User: What surface does this nanobody cover on its target, an XRE family transcriptional regulator from Streptomycetaceae?

Target: MEDLPESVDRHILDHRIILALKAIMDASGCTLHEAIDVFGVRYEQLRRDRPDDFQVSREEYGRNVYT

Starting nanobody: EVQLVESGGGLVQPGGSLRLSCAASGRISSIIVMAWYRQAPGKGRELVAGIFKDGDLLYADSVKGRFTISRDNAKNTLYLQMNSLRPEDTAVYYCAAITVTFDPASGGRPVPTYYWGQGTLVTVSS

Predicted structure:
Amino acid sequence: MEDLPESVDRHILDHRIILALKAIMDASGCTLHEAIDVFGVRYEQLRRDRPDDFQVSREEYGRNVYT
Amino acid sequence: EVQLVESGGGLVQPGGSLRLSCAASGRISSIIVMAWYRQAPGKGRELVAGIFKDGDLLYADSVKGRFTISRDNAKNTLYLQMNSLRPEDTAVYYCAAITVTFDPASGGRPVPTYYWGQGTLVTVSS
Repeated sequence: MEDLPESVDRHILDHRIILALKAIMDASGCTLHEAIDVFGVRYEQLRRDRPDDFQVSREEYGRNVYT
Repeated sequence: EVQLVESGGGLVQPGGSLRLSCAASGRISSIIVMAWYRQAPGKGRELVAGIFKDGDLLYADSVKGRFTISRDNAKNTLYLQMNSLRPEDTAVYYCAAITVTFDPASGGRPVPTYYWGQGTLVTVSS
């Protein structure tokens, strides 16, 4: 897995899903499908390692994908 | 579930223009990206242009400056304006909608789903 820009983590933590996907695509030159996979892997890592840095719960995160 | 219906394909001479339309219905509020893909004979399906829900645009390098993606939110319709068409643009063009769901059983991990239209043929030939 290539290293991701630091901004990806900030976007994930701040519930900015579209910005996170765009940052992943820009950094890796990958497709949207690939970026969604990368997002998912990193999202779970962040929930384990930095749970208190999230702005919303897991349940709320999934409900408001597009805010 | 999302339904997509394309229209506007046809035969056009090099240098000509076409406008493709894609009407979306169903659970359209869950869509994160709408896009046009194309597939030429013997080749894989490739991204042409996309529009994110927040309005940001994507274009393949091969179409920048010639193609314009847009949408009409009131009609839930995606458009592709294709100008300065070339024989290499010949392909079946597909409308796509990409949704992401967070499955509670997987701990909220995102699961992408792609919805495809049936495609509309664009032929650029003398």

Expert: It covers a mostly helical surface with both nonpolar and charged patches. CDR1 rests on target Y66, CDR2 meets target I18 and K22, and CDR3 stretches across target L32, I36, F39 and Y61. Numbering is sequential along each chain rather than by an antibody scheme. Every structure and binding outcome here is computed, not measured.

User: With that as the parent sequence, what does D56Q do?

Expert: D56Q is predicted to weaken binding. Binder D56 forms a salt bridge with target K22, and glutamine removes its negative charge. That loss is a plausible cause, though the design has no reliable placement to inspect.

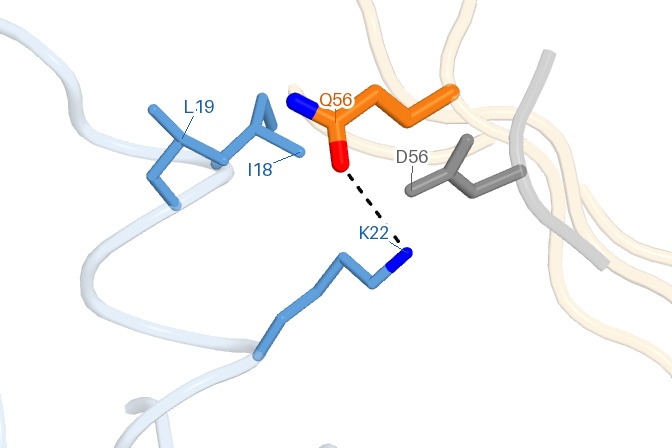
D56Q, with the old side chain in gray, the new one in orange, and target I18, L19 and K22 in blue. Throughout, dashed lines are the polar contacts of just the one model drawn; a bond that most other predictions lack is treated as absent in the text.

User: What about F52K with T99V?

Expert: The pair is expected to hurt. Binder F52 lies against target I18 and K22, while T99 only grazes target Y66. A lysine might repel K22, but no dependable complex emerges, and neither substitution is isolated.

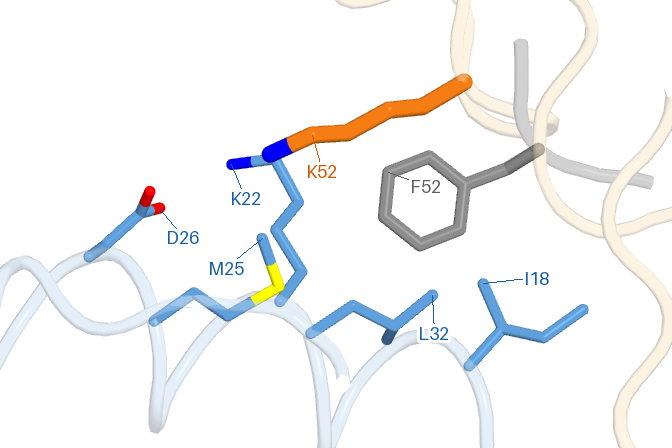
F52K beside target I18, K22, M25 and L32.

User: And P112Q?

Expert: Predicted binding stays about the same, so P112Q is not kept. Binder P112 sits against target I36. Glutamine retains that contact and adds hydrogen bonds to target H33 and D37, which may only repay the cost of taking polar groups out of water.

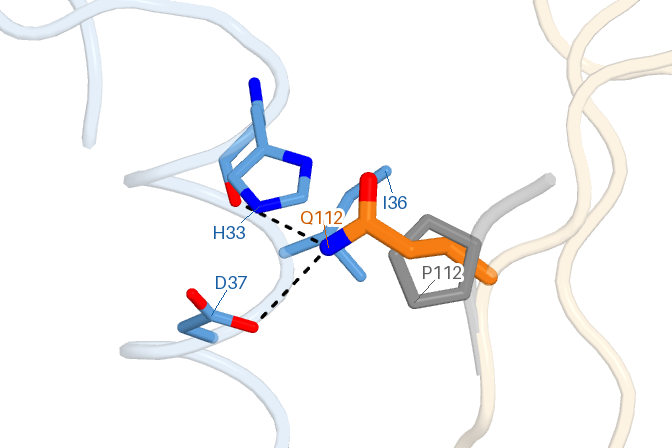
P112Q with target H33, I36 and D37.

User: How do D54F and P112H fare together?

Expert: They are computed to be unfavorable. D54F removes a salt bridge to target K22, and P112H replaces the proline resting on target I36. Either could matter, and the design's position on the target is too uncertain to reveal new contacts.

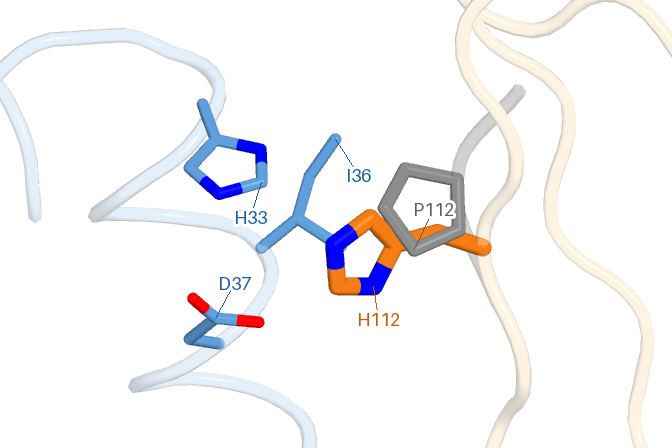
P112H near target H33, I36 and D37.

User: What happens with F102R?

Expert: F102R is computed to be roughly neutral and is not adopted. Binder F102 nestles among target I17, F39, Y61 and G62. Arginine lies against target E59 instead, and the nanobody shifts, gaining contacts with target L32, V65 and T67. These may offset the lost aromatic packing.

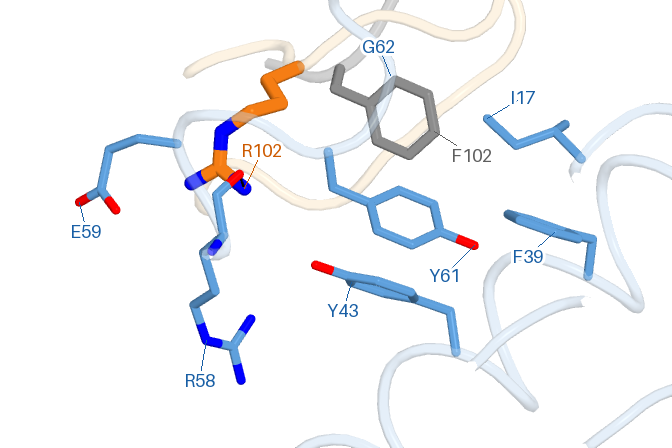
F102R among target I17, F39, E59, Y61 and G62.

User: What about V100I with T101Y?

Expert: This design is predicted to bind far better and becomes the parent sequence. Binder V100 touches target I36, and isoleucine, one carbon larger, also reaches F39, plausibly filling nonpolar space. Position 101 has no consistent target contact before or after. Elsewhere, binder F52 gains target L32, R109 gains V41, and P110 gains Y43. Because the substitutions arrive together, neither can take sole credit.

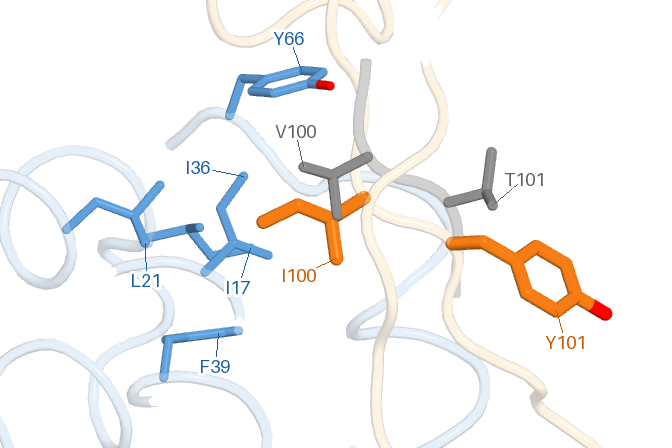
V100I and T101Y with target I36, F39 and Y66.

User: And L58S with F102M?

Expert: Together they are expected to hurt greatly. Binder L58 covers target M25, and F102 now occupies a pocket lined by target I17, F39, Y43, Y61 and G62. Serine is small and polar and methionine lacks a ring, so both patches may suffer, although no trustworthy placement shows how.

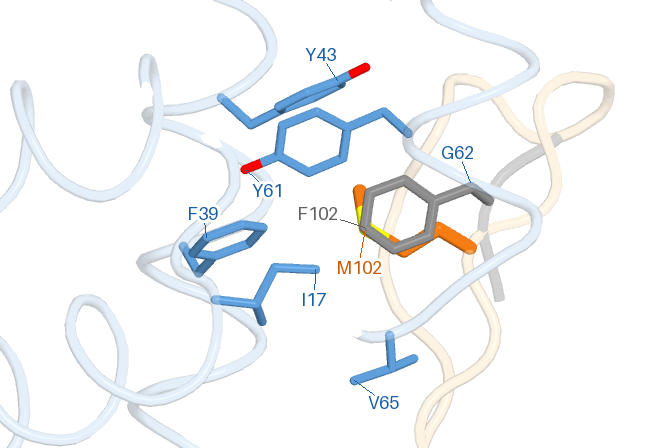
F102M amid target I17, F39, Y43 and Y61.

User: What do F102Y and P112F do?

Expert: They are predicted to weaken binding. Binder Y102 leaves the pocket's aromatic residues for target R58 and E59, and makes a backbone hydrogen bond with G62. F112 reaches beyond target I36 to I17 and F39, while the nanobody shifts and its I100 loses I36 and F39. The new ring at 112 may compete with I100 for space.

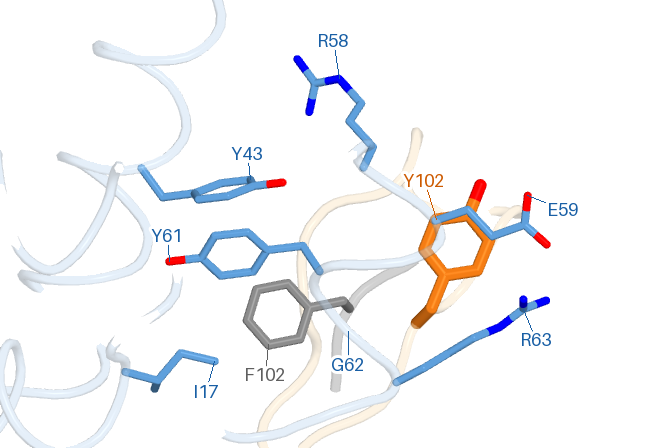
F102Y near target R58, E59, Y61 and G62.

User: Suppose F102Y is paired with I32L instead?

Expert: That design is also predicted to bind worse. Binder residue 32 trades target Y66 for I18 and L21, and Y102 keeps only target G62. Both tyrosine designs lose the pocket's aromatic contacts, suggesting that the hydroxyl fits poorly, though neither tests it alone.

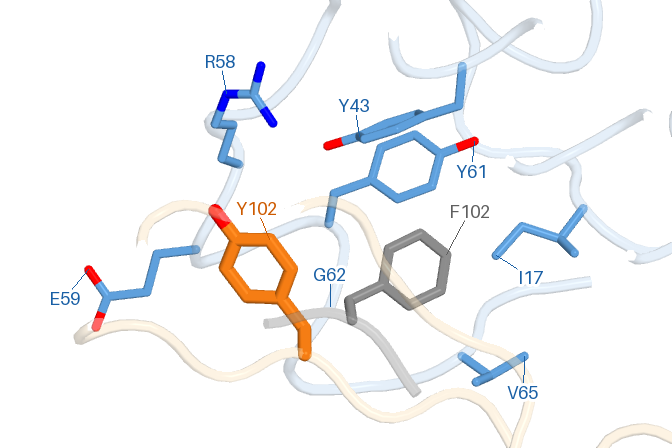
F102Y with target I17, Y43, Y61 and G62.

User: How about I100W with Y114T?

Expert: The combination is computed to be unfavorable. In a shifted complex, binder W100 leaves target I36 and enters the pocket, while F102 loses target I17, F39 and Y43, apparently displaced. Y114T gives up a hydrogen bond to target H33, although binder Y37 forms one instead.

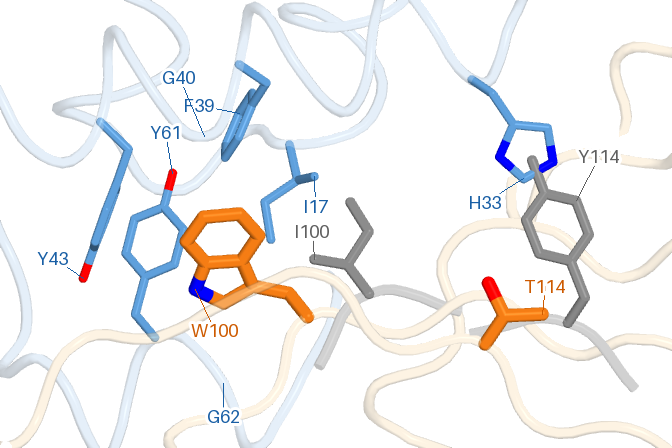
I100W and Y114T with target I17, H33, F39 and Y43.

User: What does P112W do alone?

Expert: P112W is predicted to weaken binding sharply. Tryptophan keeps target I36 and adds L21 and F39, but binder I100 loses F39, and R109 loses target G40 and V41. The bulky ring probably disturbs the seating of CDR3, which may also miss proline's rigidity.

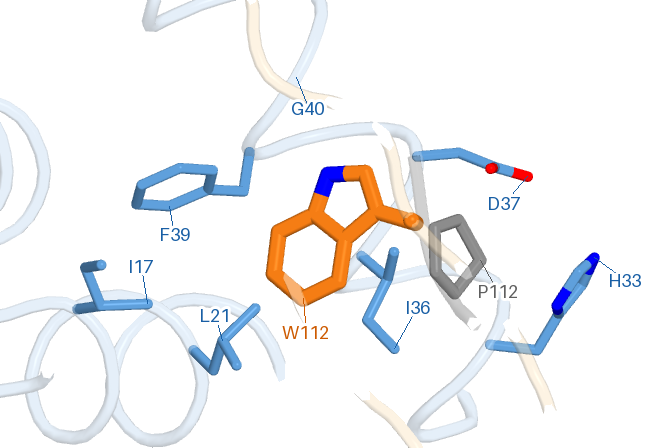
P112W beside target L21, I36 and F39.

User: And I31W with K53W?

Expert: These are expected to hurt. Binder residue 31, previously without a lasting contact, gains a backbone hydrogen bond to target Y66. Residue 53 keeps Y66 and adds target I18. Binder P110 loses target F39, but the contacts do not clearly explain the outcome.

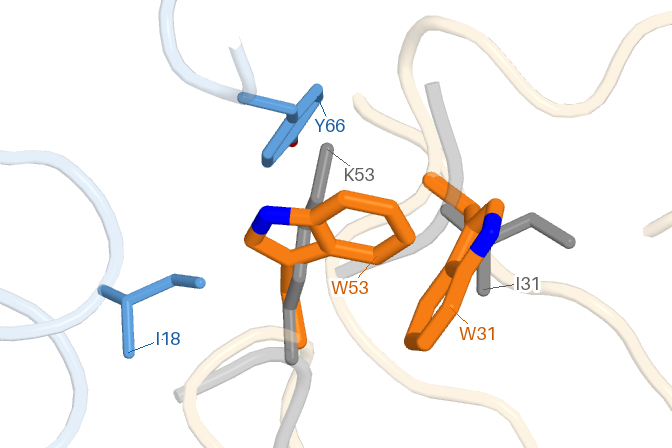
K53W and I31W with target I18 and Y66.

User: What about K53G with D54L?

Expert: This design is predicted to bind far worse. Glycine gives up most of the contact with target Y66. Leucine keeps target I18 and adds L19 but cannot form the salt bridge to K22, which also loses touch with binder F52. The added nonpolar contact seems a poor exchange, though glycine's flexibility could contribute too.

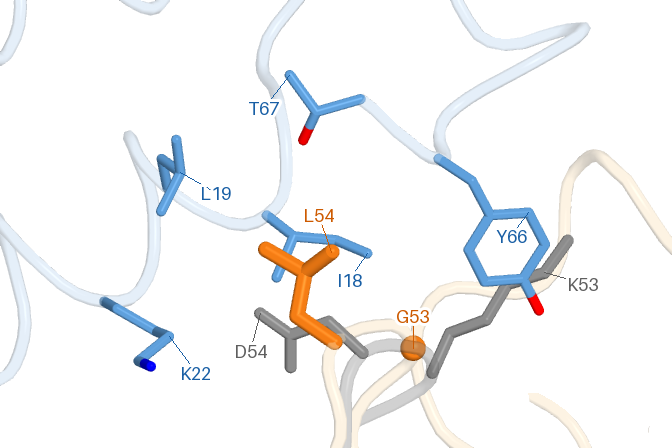
D54L and K53G near target I18, L19, K22 and Y66.

User: How does F102L fare?

Expert: F102L is computed to be strongly unfavorable. Leucine retains only target G62 from the pocket, and binder R109 loses target G40 and V41. Being nonpolar appears insufficient here, perhaps because leucine lacks the reach and flat face of phenylalanine.

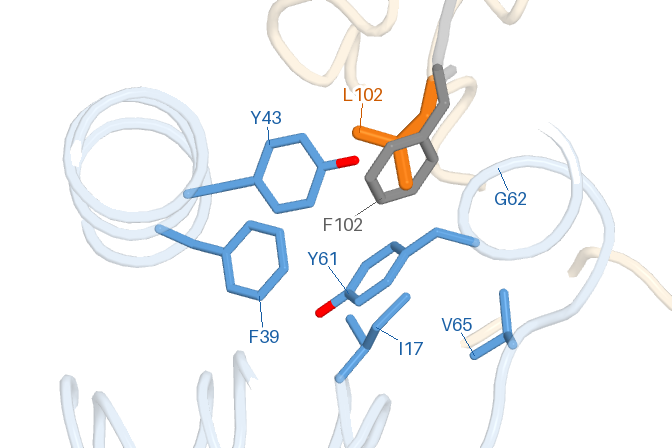
F102L among target I17, F39, Y43, Y61 and G62.

User: And P112L?

Expert: It is expected to hurt. Leucine keeps target I36 and adds L32, but binder I100 loses target F39 and R109 loses G40. As with tryptophan, a larger nonpolar group seems to gain contacts at its neighbors' expense.

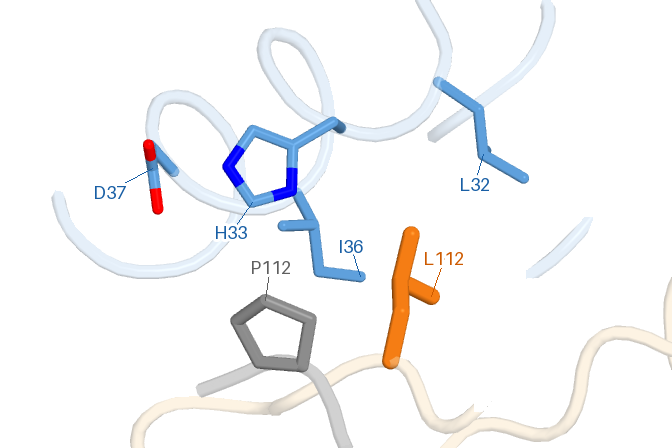
P112L beside target L32, H33 and I36.

User: What does I31Y do?

Expert: I31Y is predicted to strengthen binding and joins the parent sequence. Binder I31 has no stable target contact, and tyrosine only brushes target Y66, so the contacts leave the gain largely unexplained.

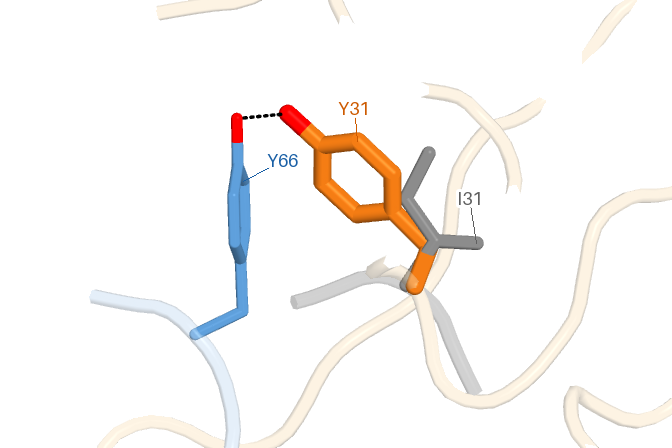
I31Y with target Y66.

User: Which design is best overall?

Expert: The one carrying I31Y, V100I and T101Y. It is predicted to bind far better than the start, with moderate confidence in the modelled interface.

Its sequence is: EVQLVESGGGLVQPGGSLRLSCAASGRISSYIVMAWYRQAPGKGRELVAGIFKDGDLLYADSVKGRFTISRDNAKNTLYLQMNSLRPEDTAVYYCAAITIYFDPASGGRPVPTYYWGQGTLVTVSS

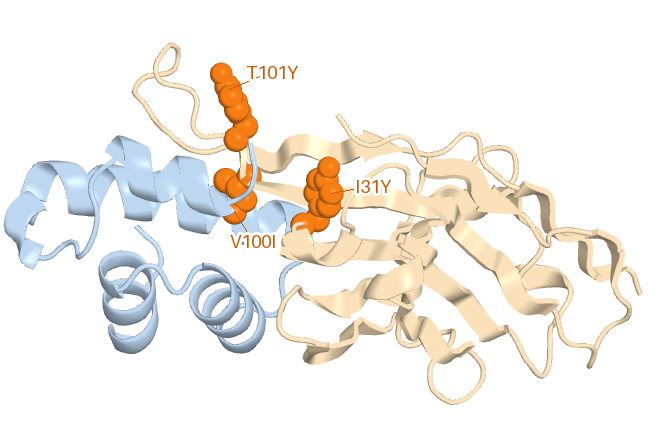
The whole final complex, with the target pale blue, the binder pale orange, and the I31Y, V100I and T101Y side chains as orange spheres.

User: So what does this target want from a binder?

Expert: The predictions favor closely fitted nonpolar side chains in CDR3: isoleucine at 100 against target I36 and F39, phenylalanine at 102 among target F39, Y43 and Y61, and compact proline at 112 on I36. Binder R109 and P110 cover the helix around target G40, and Y114 hydrogen bonds to target H33. In CDR2, they favor acidic residues at 54 and 56 beside target K22, with nonpolar F52 and L58 over target M25. Tyrosine is favored at 31, and at 101 in company with I100, despite little direct contact.

They argue against removing the CDR2 acids, placing tryptophan at 100 or large nonpolar groups at 112, and using leucine, methionine or tyrosine at 102, although several of these warnings rest on paired substitutions. Glutamine at 112 and arginine at 102 are merely tolerated, and only assessed in the starting sequence. Extra contacts are not expected to help when they displace existing packing.